# Tuning a minibinder against SsrA-binding protein

The target is SsrA-binding protein from Helicobacter hepaticus, and the binder is a helical design of 67 residues. Every structure and binding outcome here is computed; none has been measured.

Target sequence: MPIRVIAKNKKAYFDYEILQSLESGIVLQGSEVKSIRAGRVNLKDSFIKIIRGEAFLFNAHISFLQTTYTHFKPNERRERKLLLHKKEIDKLFGSVSKESLSIVPLNIYFNQKNKIKLCIALVRGKKLHDKRESIKKKMLEREARAHMKSYGKKL

Starting design: PSPLELLLAGYDFIQNPGSKEGEKIAKELIKQMKEHKEFFKKELKELGFDFENFFAVLVDAIEEAEQ

Predicted starting complex, target first:
Amino acid sequence: MPIRVIAKNKKAYFDYEILQSLESGIVLQGSEVKSIRAGRVNLKDSFIKIIRGEAFLFNAHISFLQTTYTHFKPNERRERKLLLHKKEIDKLFGSVSKESLSIVPLNIYFNQKNKIKLCIALVRGKKLHDKRESIKKKMLEREARAHMKSYGKKL
Amino acid sequence: PSPLELLLAGYDFIQNPGSKEGEKIAKELIKQMKEHKEFFKKELKELGFDFENFFAVLVDAIEEAEQ
Repeated sequence: MPIRVIAKNKKAYFDYEILQSLESGIVLQGSEVKSIRAGRVNLKDSFIKIIRGEAFLFNAHISFLQTTYTHFKPNERRERKLLLHKKEIDKLFGSVSKESLSIVPLNIYFNQKNKIKLCIALVRGKKLHDKRESIKKKMLEREARAHMKSYGKKL
Repeated sequence: PSPLELLLAGYDFIQNPGSKEGEKIAKELIKQMKEHKEFFKKELKELGFDFENFFAVLVDAIEEAEQ
């Protein structure tokens, strides 16, 4: 079966520099699998933490379908365990601990075996304040040039 | 507003989508980016942004604010 991307974390590309990425499995409830098949998943503002040698996805939103009949509504933003090799977890933990880096999901998809997989990335935060100041500086410089051109500055 | 004033306000709206004034400016920026794609692509590249990503997150921020 072809790979089918379900959701992309577009904001992650805006906020972060992507250093490396890898595929991860994810432990899901049956209701969550049904929701993901229907495209009812949002990765915005989600993140991954390594806790006691295990990786967990936090704050990912999987919305439940009306067709799911339960007595209790599960938490749509619950933490979910990720399935990674020990070597991968150790390498990610070393990078995060050493360099003030973060781990975020980039997309979620069905692979060729019809299994739900997550593309996760080691990332560095962009200097967003510096980028805002760069826009402002460029704006002010163009306004100053336009003003001087308009008055034909001779003083 | 000038193209760079629109970019600054659009940038701020992407980071904090929550005002009708910001939403209105963001929609005007979308219009200007569509009409003057090569200009904004060049300006954004000089500022360290990818045009398609900036456009996509701006659209998403507008949609979020409308809900």

The starting design lies against two helical stretches of the target, one around Phe14 and the other running from Leu128 to Arg142. Both mix hydrophobic side chains with positively charged ones. The binder's first helix sets Leu4, Leu8 and Tyr11 along the longer stretch, with its third helix alongside, while its fourth helix meets the target's Lys10, Lys11 and Phe14. Acidic binder residues form salt bridges with the target's lysines and arginines. Each step alters the best design so far and is compared with it.

## Step 1: L4A

L4A is predicted to diminish binding. The binder's Leu4, in the first helix, rests against the target's Lys138, Met139 and Arg142, whereas alanine reaches only Met139. The binder's Glu5 also loses Met139, and its Gly48 loses a backbone hydrogen bond to the target's Lys131. A methyl group is probably too short to engage this patch, and Leu4 stays.

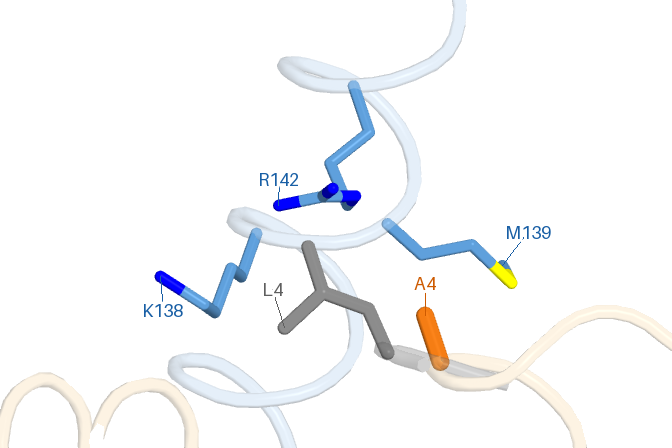
L4A beside the target's Lys138, Met139 and Arg142, with the old side chain in gray, the new one in orange and target residues in blue. Each close-up shows one of several predicted models, with close polar atoms joined by dashes; the text counts only contacts that most of the models share.

## Step 2: Y11W

With Y11W, the design comes out far behind in the prediction. The binder's Tyr11 nestles among the target's Phe14, Lys131, Arg132 and Ile135 and hydrogen-bonds to the backbone of Leu128. The tryptophan variant cannot be placed reliably. Its larger ring, which lacks a hydroxyl, may fit neither the space nor the hydrogen bond. Tyrosine is kept.

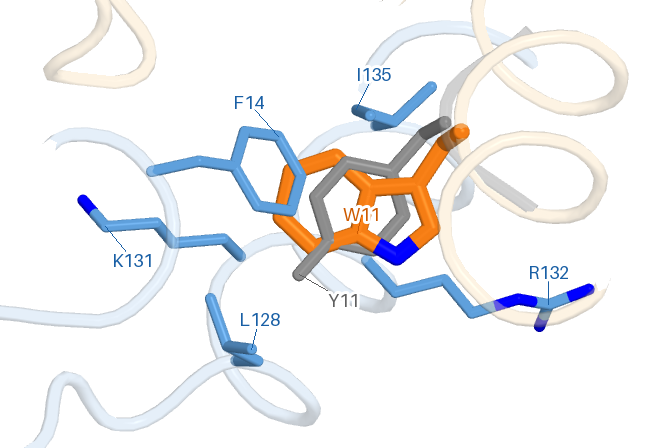
Y11W with the target's Phe14, Leu128, Lys131, Arg132 and Ile135.

## Step 3: Q15E

Q15E is expected to hurt binding. The binder's Gln15, also in the first helix, only grazes the target's Lys11, Phe14, Asp15 and Leu128. Glutamate puts a negative charge close to that aspartate, so repulsion is a likely cause. Even a mostly basic surface has spots that are ill suited to an acid. The change is dropped.

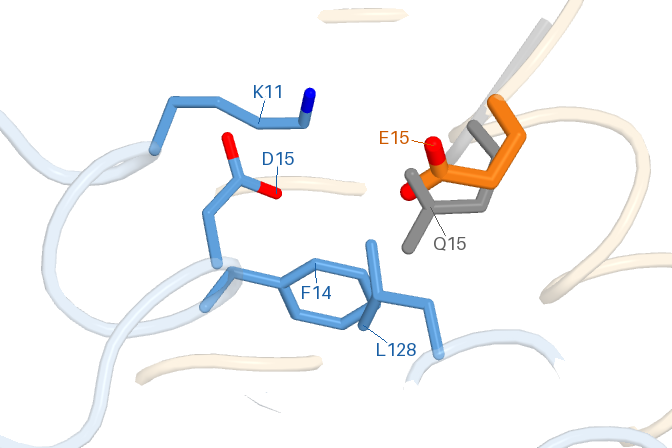
Q15E near the target's Lys11, Phe14, Asp15 and Leu128.

## Step 4: V57I

V57I is predicted to boost binding. In the binder's fourth helix, valine and isoleucine both touch the target's Lys10, Lys11 and Phe14, but the extra carbon may fill the space better.

Contacts shift elsewhere too. The binder's Gln15, Leu47 and Phe49 settle against the target's Phe14, Lys131 and Lys126, respectively. Meanwhile Leu47 leaves the target's Ser134 and Lys138, and the binder's Gly48 loses its hydrogen bond. The V57I variant becomes the best design so far.

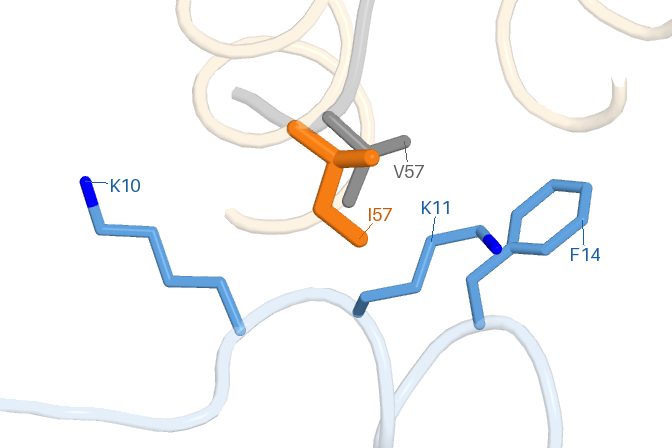
V57I against the target's Lys10, Lys11 and Phe14.

## Step 5: L8D

The prediction puts L8D far behind. The binder's Leu8 lies on the target's Arg132, Ile135, Lys136 and Met139, and the aspartate variant has no dependable bound structure. Despite the positive charges nearby, this site probably needs a hydrophobic group to cover the isoleucine and methionine. Leucine remains.

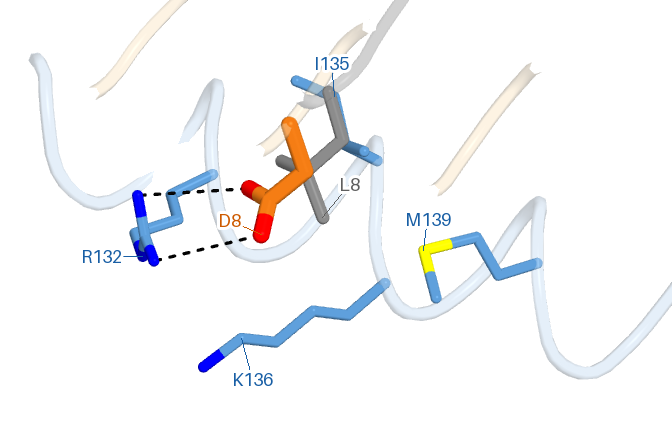
L8D with the target's Arg132, Ile135, Lys136 and Met139.

## Step 6: N53Y

N53Y leaves predicted binding about level. The binder's Asn53, in the fourth helix, now just brushes the target's Tyr13, while tyrosine lies against both Tyr13 and Lys10. More contact does not necessarily make a better design, and the change is not carried forward.

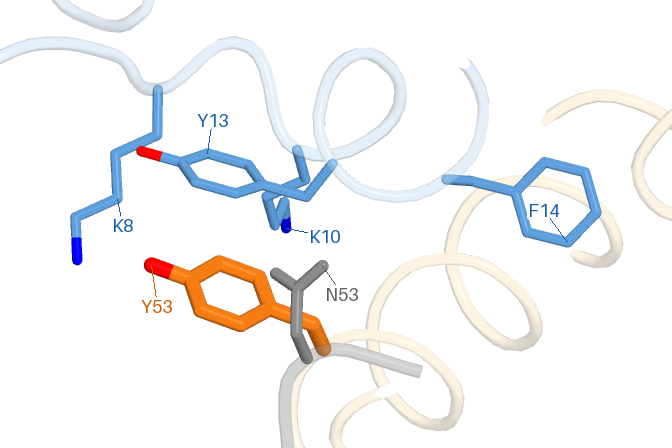
N53Y near the target's Lys8, Lys10, Tyr13 and Phe14.

## Step 7: E46T

E46T comes out behind in the prediction. In the third helix, the binder's Glu46 forms a salt bridge with the target's Lys138, which threonine replaces with a hydrogen bond. The binder's Glu64 gains some contact with the target's Lys44, but that apparently does not make up for the lost charge pair. Glu46 stays.

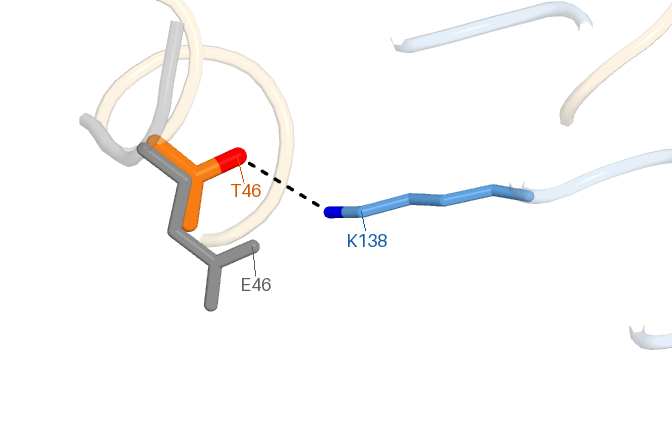
E46T beside the target's Lys138.

## Step 8: L8I/E46Y

Together, L8I/E46Y are expected to hurt binding badly. The binder's Leu8 covers the patch around the target's Ile135 and Met139, and its Glu46 pairs with the target's Lys138. With both replaced, the model cannot settle on a bound arrangement. Isoleucine branches closer to the backbone than leucine, and tyrosine removes a charge, so either or both could be responsible. Neither is kept.

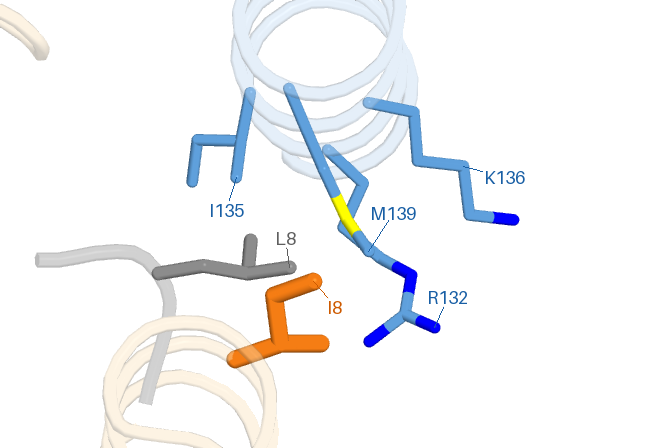
The L8I change with the target's Arg132, Ile135, Lys136 and Met139.

## Step 9: E43Y/E64D

E43Y/E64D is predicted to diminish binding sharply. The binder's Glu43, in the third helix, forms a salt bridge with the target's Lys138, and its Glu64, in the fourth, forms one with Lys44 in a target loop. The variant's placement is too uncertain to show new contacts. One change removes an acid and the other shortens one, but their effects cannot be separated. Both glutamates remain.

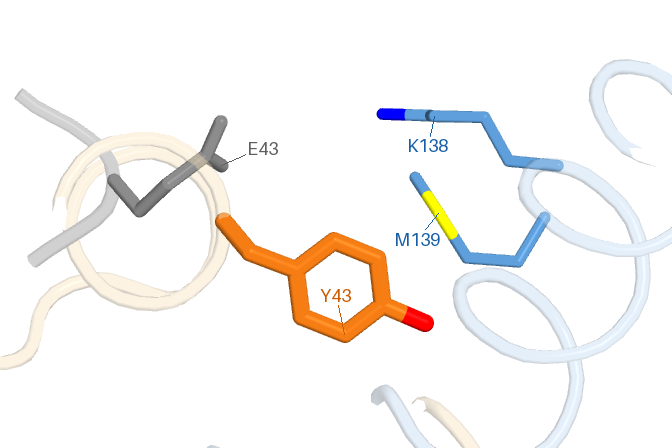
The E43Y change near the target's Lys138 and Met139.

## Step 10: L7M/Q15N

L7M/Q15N falls far behind in the prediction. In the first helix, the binder's Leu7 makes only glancing contact with the target's Ile135, and its Gln15 leans on the target's Phe14. Both replacements look conservative, yet no trustworthy complex emerges. These modest contacts do not explain so large a loss, and the pair is discarded without either being singled out.

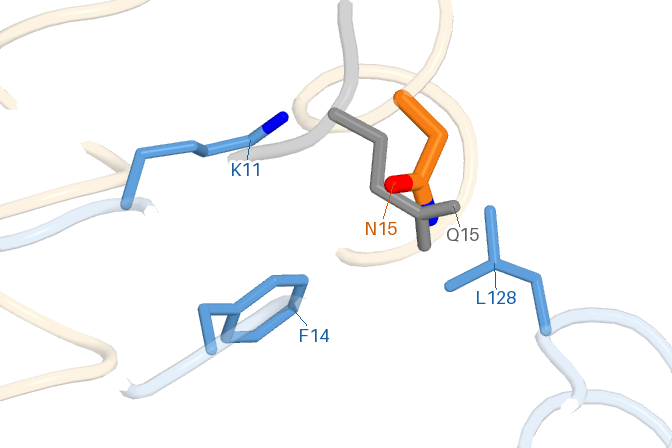
The Q15N change near the target's Lys11, Phe14 and Leu128.

## Step 11: I57D

I57D is expected to hurt binding severely. The binder's Ile57 sits against the target's Lys10, Lys11 and Phe14, and the aspartate variant cannot be positioned with confidence. Lysines might seem to invite an acid, but their long hydrocarbon stems and the neighboring ring probably call for a nonpolar partner. Isoleucine stays.

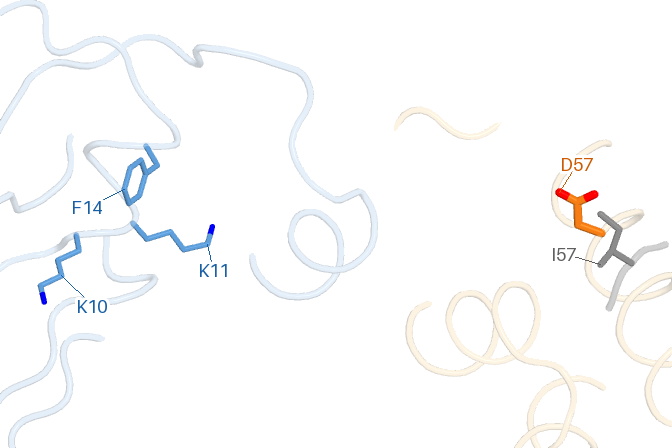
I57D with the target's Lys10, Lys11 and Phe14.

## Step 12: L8Y

A large drop in binding is predicted for L8Y. The leucine's contacts with the target's Arg132, Ile135, Lys136 and Met139 give way to a complex too uncertain to interpret. Tyrosine offers plenty of nonpolar surface, but its ring may be too bulky. Taken with L8D, this suggests that both size and polarity matter, and the binder keeps Leu8.

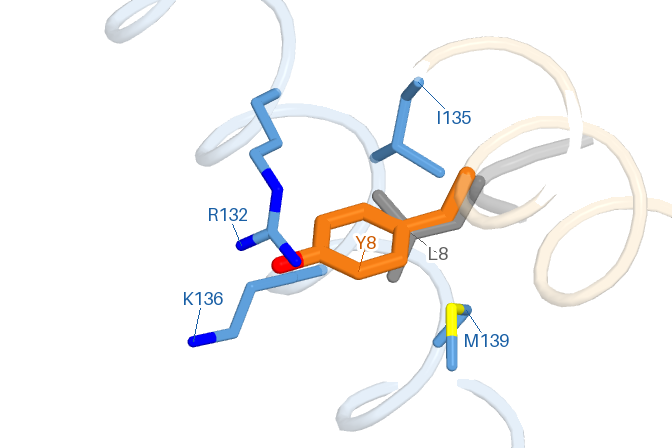
The L8Y variant laid onto the earlier design's pose, with the target's Arg132, Ile135, Lys136 and Met139.

## Step 13: N53R

N53R comes out far behind in the prediction, with no reliable fit to the target. The binder's Asn53 only skims the target's Tyr13, so lost contact is an unlikely explanation. Since the bulky but neutral tyrosine is tolerated here, arginine's positive charge near the target's Lys8 and Lys10 is the more plausible cause. Asparagine is retained.

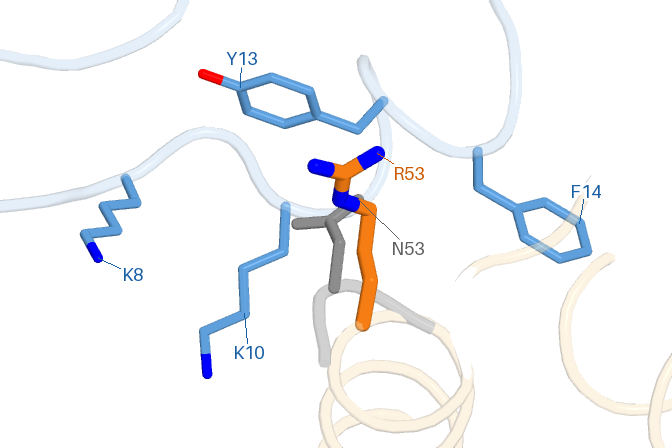
N53R near the target's Lys8, Lys10, Tyr13 and Phe14.

## Step 14: L4D/E5F

L4D/E5F comes out ahead in the prediction. Unlike Leu4, the binder's Asp4 does not reach the target's Lys138, but it still touches Met139 and Arg142 and adds a salt bridge with the arginine. Alanine, by contrast, loses that arginine altogether.

The binder's Phe5 keeps Glu5's contact with the target's Met139 while removing a negative charge close to the target's Glu143. Nearby, the binder's Leu7 closes on the target's Ile135, and its Leu8 leaves Lys136. Both changes make chemical sense, but neither is tested alone, so the credit belongs to the pair. This is now the best design so far.

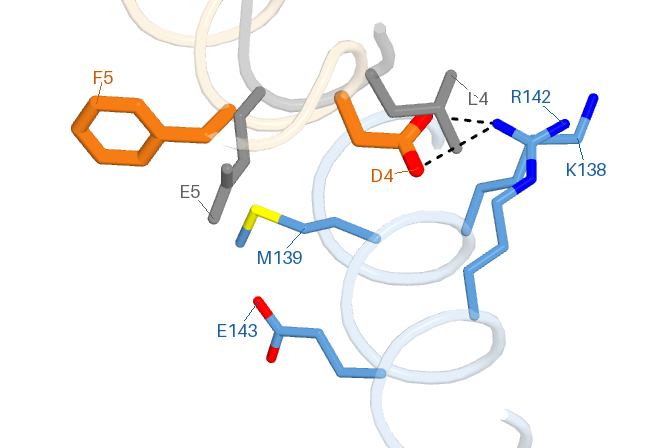
L4D/E5F with the target's Lys138, Met139, Arg142 and Glu143.

## Step 15: I57V

I57V, which restores the original residue, is predicted to diminish binding greatly. Locally this is puzzling: the binder's Ile57 now touches the target's Lys10 and Lys11, and valine touches those plus Phe14. The losses lie in the binder's first helix, where Leu7, Tyr11 and Gln15 part from the target's Ile135, Lys131 and Phe14, respectively. Isoleucine may therefore help seat the whole binder, and it is kept.

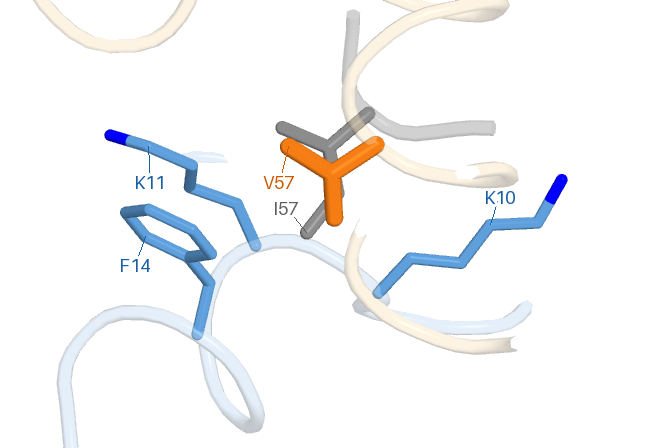
I57V against the target's Lys10, Lys11 and Phe14.

## Step 16: F39V

F39V is expected to hurt binding substantially. The binder's Phe39, in the third helix, rests against the target's Arg142, and the valine variant yields no credible docked structure. An aromatic ring is a good partner for arginine, and it may also support the binder's own fold. Valine could fall short in either role, so Phe39 remains.

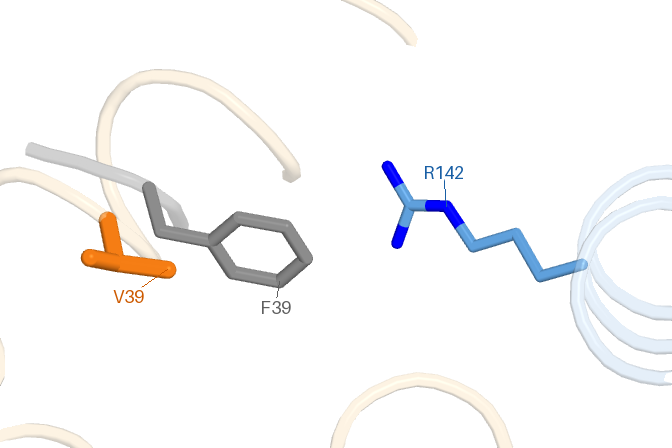
F39V beside the target's Arg142.

## Step 17: I14L

I14L is predicted to boost binding. In the first helix, the binder's Ile14 touches the target's Lys11 and Phe14. Leucine keeps the contact with the ring and makes a backbone hydrogen bond to that lysine. The binder's Gln15 also gains contact with the target's Leu128, and its Asn53 and Ala56 with the target's Lys10. Leucine's different branching may let this region settle closer, and the change is adopted.

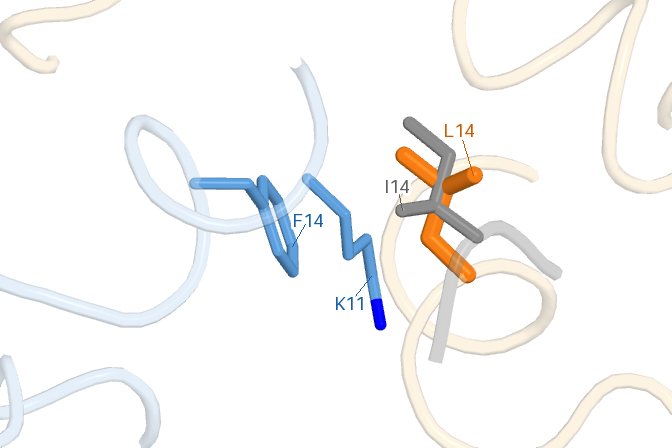
I14L with the target's Lys11 and Phe14.

## The resulting design

The best design overall carries L4D/E5F/I14L/V57I. It comes out far ahead of the starting design in the prediction, and its interface is modelled with confidence.

Final design: PSPDFLLLAGYDFLQNPGSKEGEKIAKELIKQMKEHKEFFKKELKELGFDFENFFAILVDAIEEAEQ

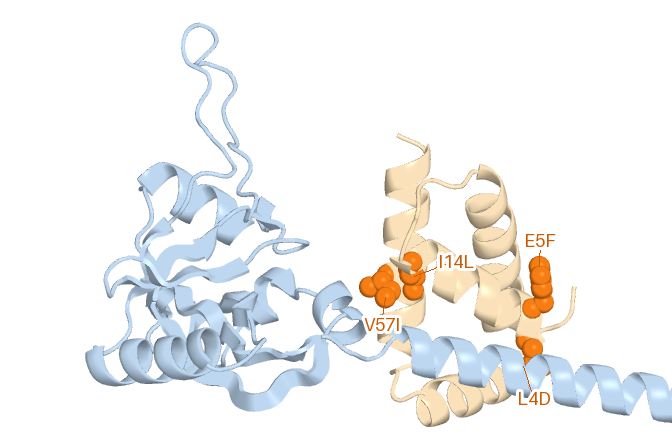
The whole final complex, with the target in pale blue, the binder in pale orange and side chains that differ from the start as orange spheres.

## What this target wants from a binder

The predictions favor a closely fitted hydrophobic center. On the binder, that means leucine at 8 over the target's Ile135, and tyrosine at 11, bridging the two target helices and hydrogen-bonding to the backbone of Leu128. Around the target's Lys11 and Phe14, they favor leucine at binder position 14 and isoleucine at 57. The binder's Leu47, Phe49 and Phe54 add to this surface, although no step tests them.

Around that center, the predictions favor acids placed opposite positive charges. The binder's Glu43 and Glu46 meet the target's Lys138, while its Asp12, Asp60 and Glu64 meet the target's Arg132, Lys10 and Lys44; of these acids, only Glu46 is tested alone. Near the target's Met139 and Arg142, the favored binder residues are Phe39 and the Asp4/Phe5 pair.

The changes to avoid, according to the predictions, are an acid at binder positions 8 or 57, an acid at 15 facing the target's Asp15, and arginine at 53 near its lysines. They also disfavor large rings replacing Leu8 or Tyr11, and cutting back to alanine at 4, threonine at 46 or valine at 39 or 57.